# An antibody Fv against a VapC family toxin

Let's begin with the surface that the binder covered. It was mostly helical, with a tryptophan and a lysine on one side and, on the other, a stretch where a second lysine sat among aliphatic side chains. It belonged to a VapC family toxin from Bacillota, part of a type II toxin-antitoxin system.

The target sequence: MRYMLDTNMCIYAQKNNTNVINAIKEHWQEGLCISSITLAELEYGVQASVNVNKNTIALAKFLTIVDVLPFDDGAAIEYGKICADLRKKVHR

The starting Fv: VH: EVKLLESGGGLVQPGGSLKLSCAASGFTVKDYSMNWVRQAPGKGLEWIGEIIGEKGSTNYTPSLKDKFIISRDNAKNTLYLQMIKVRSEDTALYYCVREDFAEFTIDSWGQGTLVTVSA VL: QAVVTQESALTTSPGETVTLTCRSSTGAIAYRQVANWVQEKPDHLFTGLIGGTIDRLPGVPARFSGSLIGDKAALTITGAQTEDEAIYFCALIYKRRVVFGGGTKLTVL

Predicted structure:
Amino acid sequence: MRYMLDTNMCIYAQKNNTNVINAIKEHWQEGLCISSITLAELEYGVQASVNVNKNTIALAKFLTIVDVLPFDDGAAIEYGKICADLRKKVHR
Amino acid sequence: EVKLLESGGGLVQPGGSLKLSCAASGFTVKDYSMNWVRQAPGKGLEWIGEIIGEKGSTNYTPSLKDKFIISRDNAKNTLYLQMIKVRSEDTALYYCVREDFAEFTIDSWGQGTLVTVSA
Amino acid sequence: QAVVTQESALTTSPGETVTLTCRSSTGAIAYRQVANWVQEKPDHLFTGLIGGTIDRLPGVPARFSGSLIGDKAALTITGAQTEDEAIYFCALIYKRRVVFGGGTKLTVL
């Protein structure tokens, strides 16, 4: 089963939230994904933050274990399939 | 104090098998990513694989996947490396290595145990 | 399959600042890789120095620091000491795999 992460889950993972880290530890081999749009949002948040350097490294740590789905025709089709399956969302 | 003590190394013939142990103290093995790393004579370091998480999921360097089995015994706080059908290129020092998953930090090394594969 | 490249050897003198670098064949380390630095001293004694790319491990002298420089990870020793003569390995973490560089032999004369 693949999991599509939203921006809030990515932020919690970067802040080392214990419940999120434990969920990632147990499920990362099943496939963790973000859209390239989500990646763009996270990168903007880093650049707009007070502590750009620290947050760049925190994002890099998180990105070591996720797949980024490129946004093209194929990705749009896969995004539609993934979004239809609400069970793929890892949350809280 | 964190300690990692490898054992079980020795002389083994090609095609044989060997099971290495790493006794851990000062922490609980299931709370960390526990790793095996080897160094062949005159060579650099090669990561073999990890065991992580409550259920003990394993992950290996792809080319080594069929040569090794990583396991642990949480009751004994001990990590294992099963070596399968060893070959001469498996001669190396084998290290037990602890990693903090959340911090992406390789923070503790054992002294290593020597495996020598010779006819 | 990432290839991790380090200087094979560097020479410095006591009191000098020296920087060791680590490059990934798959791209800029800052994007989605994490570096660790490990010291090997004689009789195969391995000691972790830096984890999480920039975080000094407990008990490691303050002269050791980790950073990102361009596309590379770096280990800087500010005021090298004779006991820093050792082999330094970079380890890159990506997709829960760890890949070691070939190691840098640091000589302190």
């Amino acid at each position: 089963m693949r999991y599509m992460l939203d921006t809030n889950m990515c932020i919690y993972a970067q802040k080392n939230n214990t419940n999120v880290i434990n969920a990632i530890k147990e499920h990362w081999q099943e496939g963790l994904c973000i859209s390239s749009i989500t990646l763009a949002e996270l990168e903007y948040g880093v650049q707009a933050s007070v502590n750009v350097n620290k947050n760049t490294i925190a994002l890099a740590k998180f990105l070591t274990i996720v797949d980024v789905l490129p946004f093209d025709d194929g990705a749009a089709i896969e995004y539609g399939k993934i979004c239809a399956d609400l069970r793929k969302k890892v949350h809280r | 104090e964190v300690k990692l003590l490898e054992s079980g190394g020795g002389l083994v013939q090609p095609g044989g098998s060997l099971k290495l142990s790493c006794a851990a103290s000062g922490f609980t093995v299931k709370d960390y990513s526990m790793n095996w790393v080897r160094q062949a004579p005159g060579k650099g370091l090669e990561w073999i694989g990890e065991i992580i998480g409550e259920k003990g999921s394993t992950n290996y360097t792809p080319s080594l996947k069929d040569k090794f089995i990583i396991s642990r015994d949480n009751a004994k706080n001990t990590l294992y490396l099963q070596m399968i059908k060893v070959r001469s290129e498996d001669t190396a020092l084998y290290y037990c290595v602890r990693e903090d998953f959340a911090e992406f930090t390789i923070d503790s090394w054992g002294q290593g145990t020597l495996v020598t594969v010779s006819a | 399959q990432a290839v991790v490249t380090q200087e094979s050897a560097l020479t410095t003198s006591p009191g000098e600042t020296v920087t060791l670098t680590c490059r990934s064949s798959t791209g800029a380390i800052a994007y989605r890789q994490v570096a660790n630095w490990v010291q090997e001293k004689p009789d195969h004694l391995f000691t972790g120095l830096i984890g999480g790319t920039i975080d000094r491990l407990p008990g490691v002298p303050a002269r050791f620091s980790g950073s990102l420089i361009g596309d590379k990870a770096a280990l800087t020793i500010t005021g090298a000491q004779t006991e820093d003569e050792a082999i330094y390995f970079c380890a890159l973490i990506y997709k829960r795999r760890v890949v070691f560089g070939g190691g840098t032999k640091l000589t302190v004369l």

Every structure and outcome here was computed, with each design judged at its predicted interface, and nothing was measured. Numbering runs sequentially along each chain. Binder residues are labelled heavy or light, and the others are the target's.

At the outset, the heavy chain covered Ile21 to Gln29, while the light chain lay mainly along Ile57 to Asp67. Each trial was built on the best design so far, which we'll call the baseline.

## CDR-L2 and the heavy loops

The first trial was light G52N/I54V. Provided these swaps were present, the binder's predicted hold loosened sharply. Light Gly52 had grazed Ile57 and Lys61, and light Ile54 had rested against Ile57. The variant had no reliable pose, so crowding at the glycine and lost hydrophobic contact are only guesses.

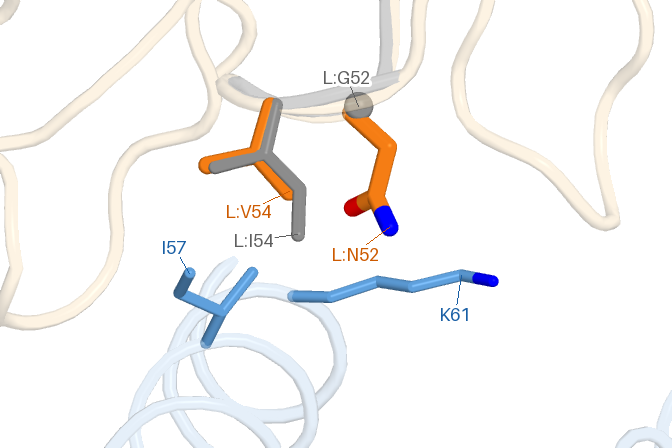
Light G52N/I54V near Ile57 and Lys61, with old side chains gray, new ones orange and target residues blue. Throughout, dashed lines are the polar contacts of just the one model drawn; only those that persist from model to model count as bonds in the text.

With heavy G53Y/heavy T58I/light G52N, the modelled binder appeared to bind far less tightly. Heavy Gly53 had skimmed Lys25 and Glu26, and heavy Thr58 had made a backbone hydrogen bond to Gln29. No convincing complex emerged, perhaps because two glycines near the target acquired side chains.

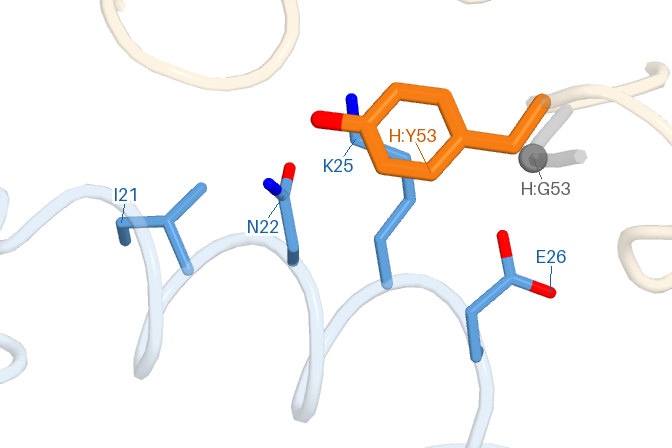
Heavy G53Y, laid onto the earlier design's pose, near Ile21, Asn22, Lys25 and Glu26.

The heavy E103D/light G52D variant was predicted to engage the target much less strongly than the baseline did. Heavy Glu103 had hydrogen-bonded to Asn16, which a shorter aspartate might not reach, though the pose was too uncertain to tell. This variant also shared the loss of light Gly52 with the previous two.

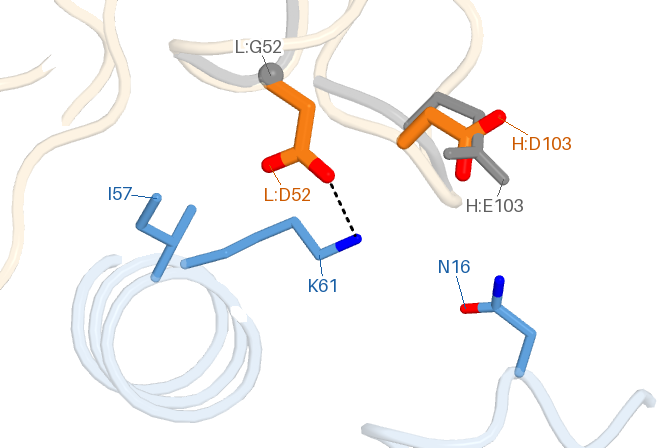
Light G52D/heavy E103D with Asn16, Ile57 and Lys61.

When heavy I52V/F104K was introduced, the computed complex was tighter, and it became the baseline. Heavy Val52 kept isoleucine's contact with Lys25 and added Trp28, while heavy Lys104 lay against Lys61 as phenylalanine had. Around Trp28, heavy Glu50 gained a hydrogen bond and packing, heavy Ser57 made contact, and heavy Asn59 let go. Some light-chain contacts with Leu63 also went. A better fit around the tryptophan may explain the gain, but neither swap was tested alone.

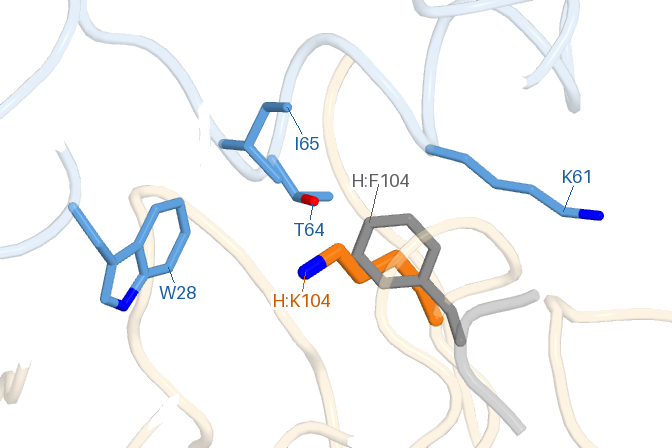
Heavy F104K with Trp28, Lys61, Thr64 and Ile65.

## CDR-H3 and the light loops

Next came heavy F101L/light I93T, which the model suggested left affinity far lower than before. Heavy Phe101 had touched Ile21, Ile24, Lys25, Trp28 and Ile65, and light Ile93 had packed against Thr64. Both swaps removed nonpolar surface, but without a trustworthy pose we couldn't say which mattered.

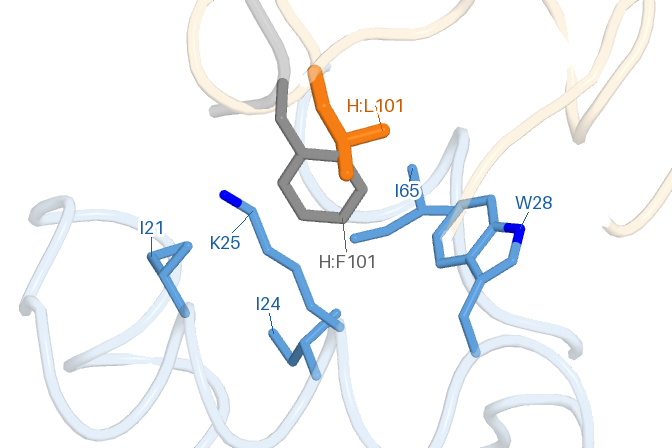
Heavy F101L among Ile21, Ile24, Lys25, Trp28 and Ile65.

With heavy F101S/light R32E in place, the predicted grip slackened greatly, and again no pose was dependable. Serine offered little to the largely hydrophobic patch around heavy Phe101. Glutamate, meanwhile, shortened the side chain and reversed the charge where light Arg32 had leaned on Leu63 and Val68. Either could have been costly.

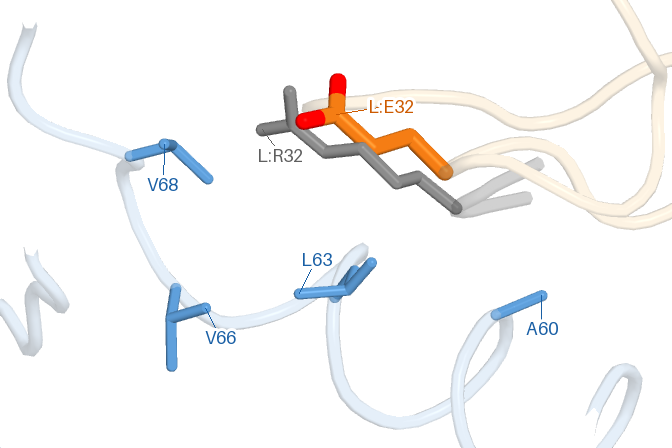
Light R32E near Ala60, Leu63, Val66 and Val68.

With light A30G/V34M, the binder appeared, in the prediction, to bind much less tightly. Light Gly30 lost alanine's faint touch on Thr56 and Ala60, while light Met34 met Ala60, Lys61 and Thr64 just as valine had. Heavy Asp31 gained a backbone hydrogen bond to Lys25, but heavy Lys104, light Ile93 and light Arg96 each lost packing along Lys61 to Ile65. The longer methionine may have displaced its neighbours.

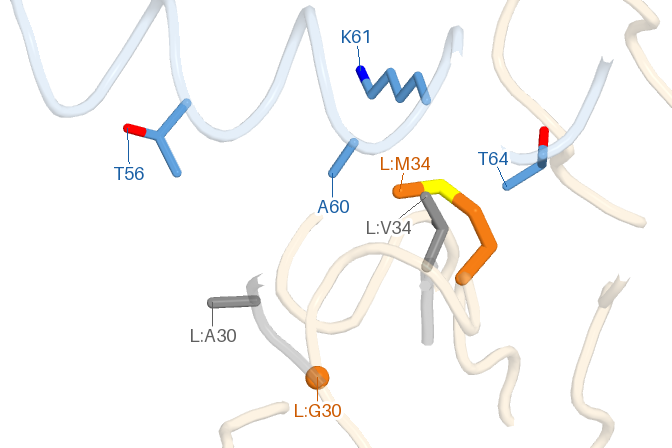
Light A30G/V34M facing Thr56, Ala60, Lys61 and Thr64.

## The Trp28 and Leu63 patches

The heavy K30T/heavy S57A/light R32Q variant engaged the target more strongly in the model, and all three swaps were carried forward. Heavy position 30 had no stable contact before or after. Heavy Ala57 stayed against Trp28 without serine's hydroxyl, plausibly suiting the aromatic ring. Light Gln32 kept Leu63 but gave up Val68, and heavy Glu54 lost its backbone hydrogen bond to Glu26. The contacts alone didn't explain the gain.

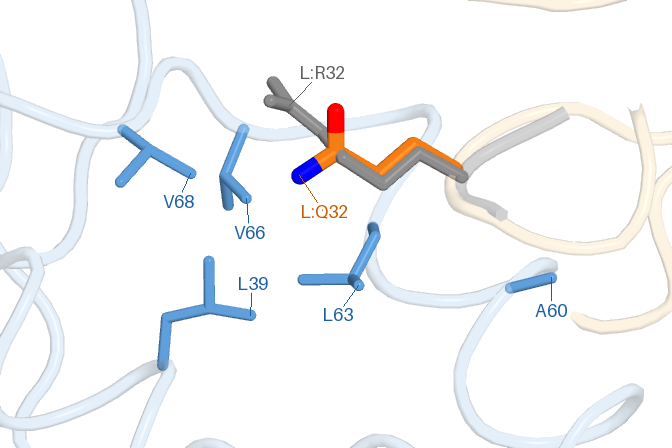
Light R32Q with Leu39, Ala60, Leu63, Val66 and Val68.

When heavy T58Q/light Q32Y went in, the modelled complex was weaker. Light Tyr32 reached beyond Leu63 to Leu39 and hydrogen-bonded to Glu43, while heavy Gln58 lost threonine's slight contact with Trp28 and Gln29. Despite further gains, heavy Glu50 lost its hydrogen bond and packing with Trp28, and heavy Phe101 left Ile21. New contacts at one edge apparently didn't repay those lost across the interface.

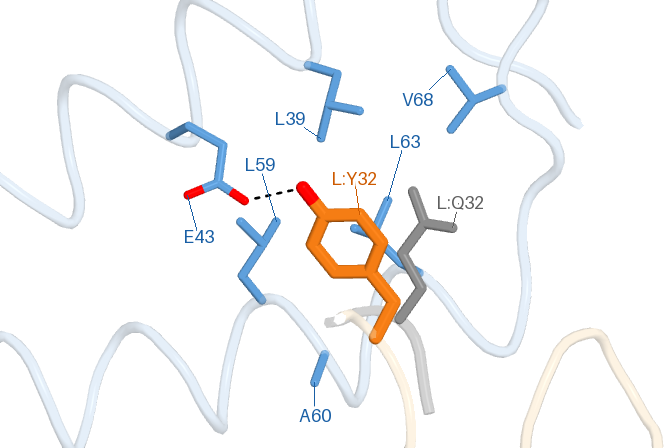
Light Q32Y near Leu39, Glu43, Leu59, Ala60, Leu63 and Val68.

For heavy F101I/light Q32K, the model suggested higher affinity than before, making this the new baseline. Heavy Ile101 kept Lys25 and Trp28 but released Ile21 and Ile24. Heavy Ala102 took over Ile21, and heavy Ala57 reached Gln29. Light Lys32 still lay on Leu63, presumably through its aliphatic stem, while light Lys95 lost a backbone hydrogen bond with Thr64. So a smaller residue could serve at heavy 101, although the credit belonged to the pair.

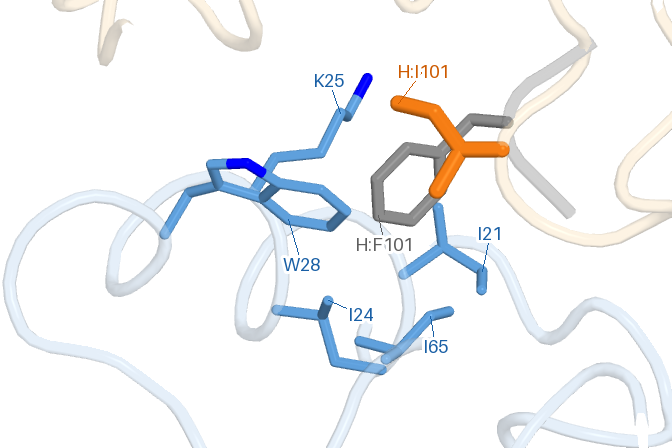
Heavy F101I among Ile21, Ile24, Lys25, Trp28 and Ile65.

## The helix from Thr56 to Ile65

Once light A30G/K32Q was present, the computed hold loosened drastically. These swaps removed a methyl group near Thr56 and Ala60 and the charge of the side chain resting on Leu63. Glutamine had served there in an earlier baseline, and with no credible pose the cause stayed open.

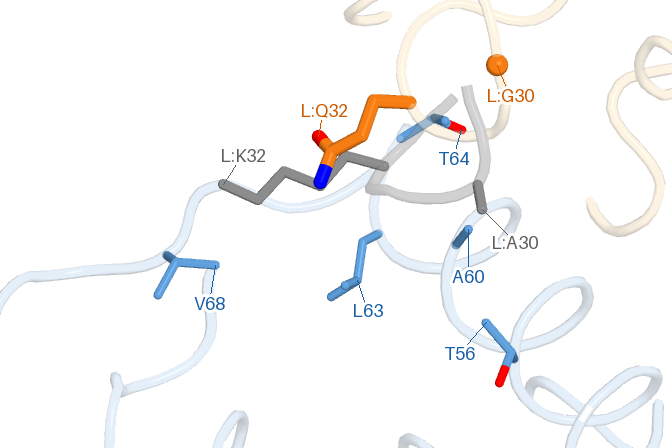
Light A30G/K32Q near Thr56, Ala60, Leu63, Thr64 and Val68.

With heavy K104R/light Y94H, the binder was predicted to bind far less tightly. Heavy Arg104 kept Ile65 but traded Lys61 for a hydrogen bond to Thr64, which light His94 only brushed, like the tyrosine before it. Light Lys95 gained a backbone hydrogen bond with Thr64 and a salt bridge with Asp67. However, light Ile93 and light Arg96 lost their links to Thr64, and heavy Glu50 its packing on Trp28. The new polar bonds seemingly couldn't compensate.

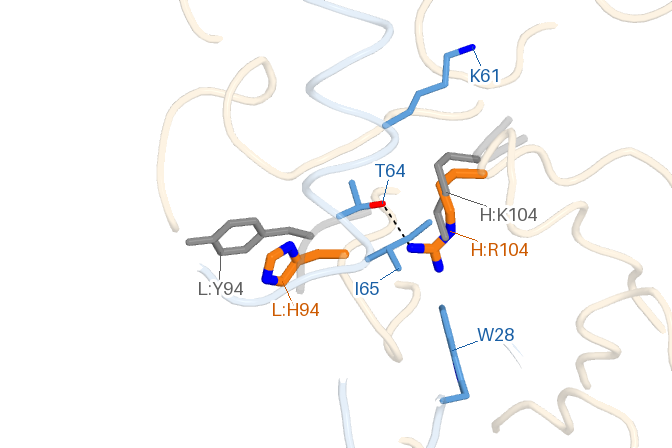
Heavy K104R/light Y94H with Trp28, Lys61, Thr64 and Ile65.

The heavy K104R/light V34T variant was computed to engage about as strongly as the baseline, which stayed in place. This time heavy Arg104 bonded to Thr64 while keeping both Lys61 and Ile65. Light Thr34, shaped like valine, retained Lys61 and Thr64 but lost Ala60. Heavy Ile101 also left Lys25, and light Ile93 left Thr64. Arginine could evidently be tolerated, so the previous drop probably involved the histidine or that pairing.

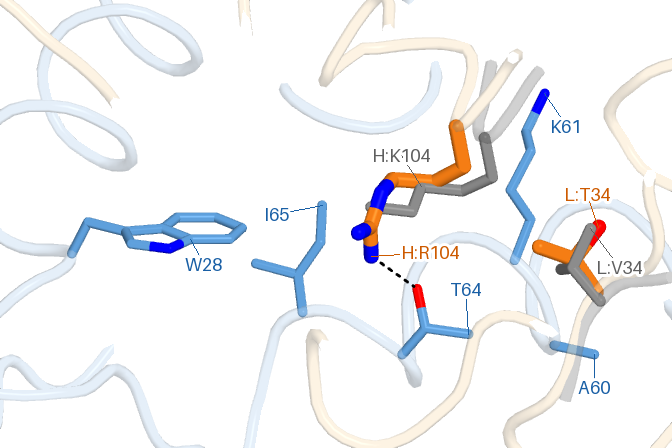
Heavy K104R/light V34T with Trp28, Ala60, Lys61, Thr64 and Ile65.

When heavy A57P/light V34L was introduced, the predicted complex was much weaker and had no well-defined arrangement. Proline may have distorted the loop where heavy Ala57 met Trp28 and Gln29. Leucine, like methionine earlier, may have been too large for light Val34's place against Ala60, Lys61 and Thr64.

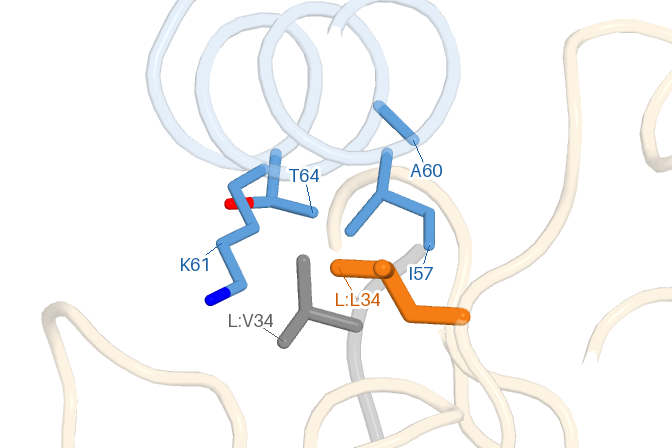
Light V34L facing Ile57, Ala60, Lys61 and Thr64.

## The lysine contacts and the periphery

For heavy I101F/heavy K104L/light D55S, the model put affinity lower than before. Heavy Phe101 regained Ile21 and Ile24, and heavy Leu104 kept Lys61 while exchanging Ile65 for Thr64. Light Ser55 forfeited aspartate's salt bridge with Lys61. Heavy Glu50, Val52 and position 101 all lost Trp28, although heavy Asn59 returned to it. The missing charge pair and thinner cover on the tryptophan were both plausible causes.

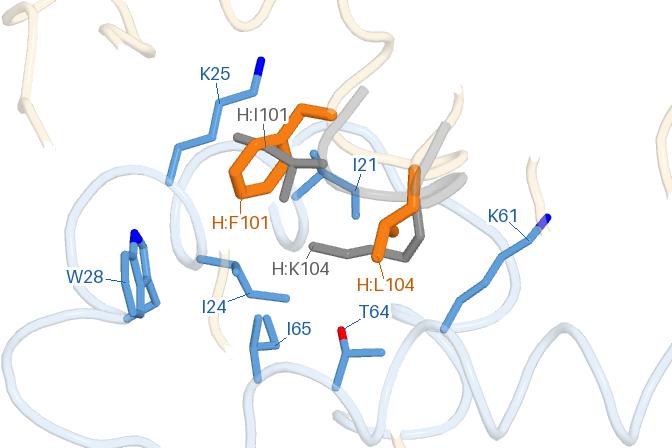
Heavy I101F/K104L with Ile21, Ile24, Lys25, Trp28, Lys61, Thr64 and Ile65.

Given heavy D31E/light A30G/light Y94I, the modelled hold was essentially unchanged, and we kept the baseline. Before and after, these positions only grazed the target: heavy 31 at Lys25, light 30 at Thr56 and Ala60, and light 94 at Thr64. Light Lys95 regained its backbone hydrogen bond with Thr64. Light A30G was therefore tolerable here, and unlikely to explain the earlier drops by itself.

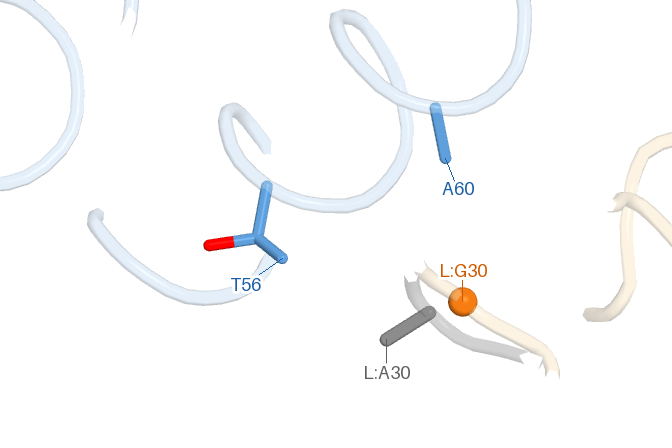
Light A30G beside Thr56 and Ala60.

With light K32Q/R97T, the computed binding appeared far weaker. Yet light Gln32 still rested on Leu63, light position 97 had no lasting contact either way, and light Lys95 recovered its bond with Thr64. The contacts didn't account for this, though losing two positive charges might have mattered.

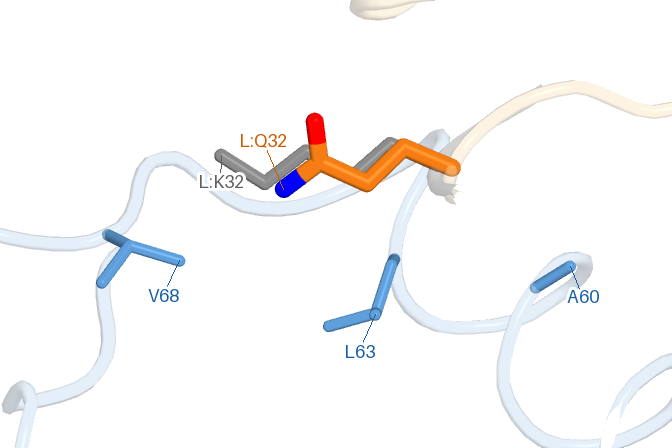
Light K32Q near Ala60, Leu63 and Val68.

The heavy D31N/V52I variant was predicted to engage much less strongly than the baseline did, and it couldn't be placed with confidence. Asparagine removed a negative charge near Lys25, and isoleucine added bulk where heavy Val52 fitted against Lys25 and Trp28. The starting design had carried that isoleucine, so any crowding would have depended on its surroundings.

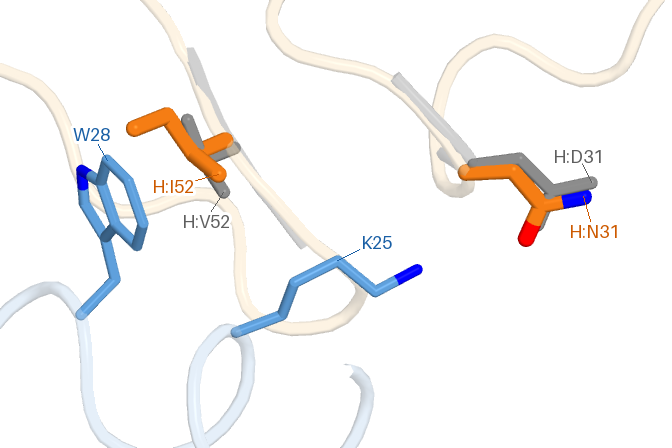
Heavy D31N/V52I, laid onto the earlier design's pose, near Lys25 and Trp28.

## What this surface asks of a binder

The best design overall came from the tenth trial and carried heavy K30T/I52V/S57A/F101I/F104K and light R32K. It was predicted to bind far better than the start, with moderate confidence in its interface.

The final sequence: VH: EVKLLESGGGLVQPGGSLKLSCAASGFTVTDYSMNWVRQAPGKGLEWIGEIVGEKGATNYTPSLKDKFIISRDNAKNTLYLQMIKVRSEDTALYYCVREDIAEKTIDSWGQGTLVTVSA VL: QAVVTQESALTTSPGETVTLTCRSSTGAIAYKQVANWVQEKPDHLFTGLIGGTIDRLPGVPARFSGSLIGDKAALTITGAQTEDEAIYFCALIYKRRVVFGGGTKLTVL

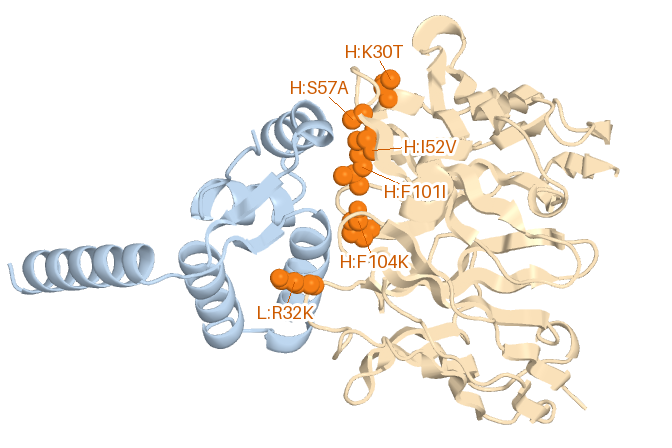
The whole final complex, with the target pale blue, the binder pale orange and side chains that differ from the start as orange spheres.

Since swaps always came in groups, the preferences at single positions remain inferences. The predictions favored surrounding Trp28 with compact nonpolar residues, heavy Val52, Ala57 and Ile101, supported by a hydrogen bond from heavy Glu50 and packing from light Arg96. Nearby, heavy Ala102 covered Ile21 and heavy Lys55 paired with Glu26.

Along the other helix, they favored acidic partners for Lys61, namely heavy Glu103 and light Asp55, and a long basic side chain at heavy 104 reaching Ile65. They also favored lysine at light 32 against Leu63, a valine-sized residue at light 34, and isoleucines at light 54 and 93 against Ile57 and Thr64.

The changes to avoid, on these predictions, were replacing light Gly52, enlarging light Val34, and gaining peripheral contacts at the expense of those around Trp28.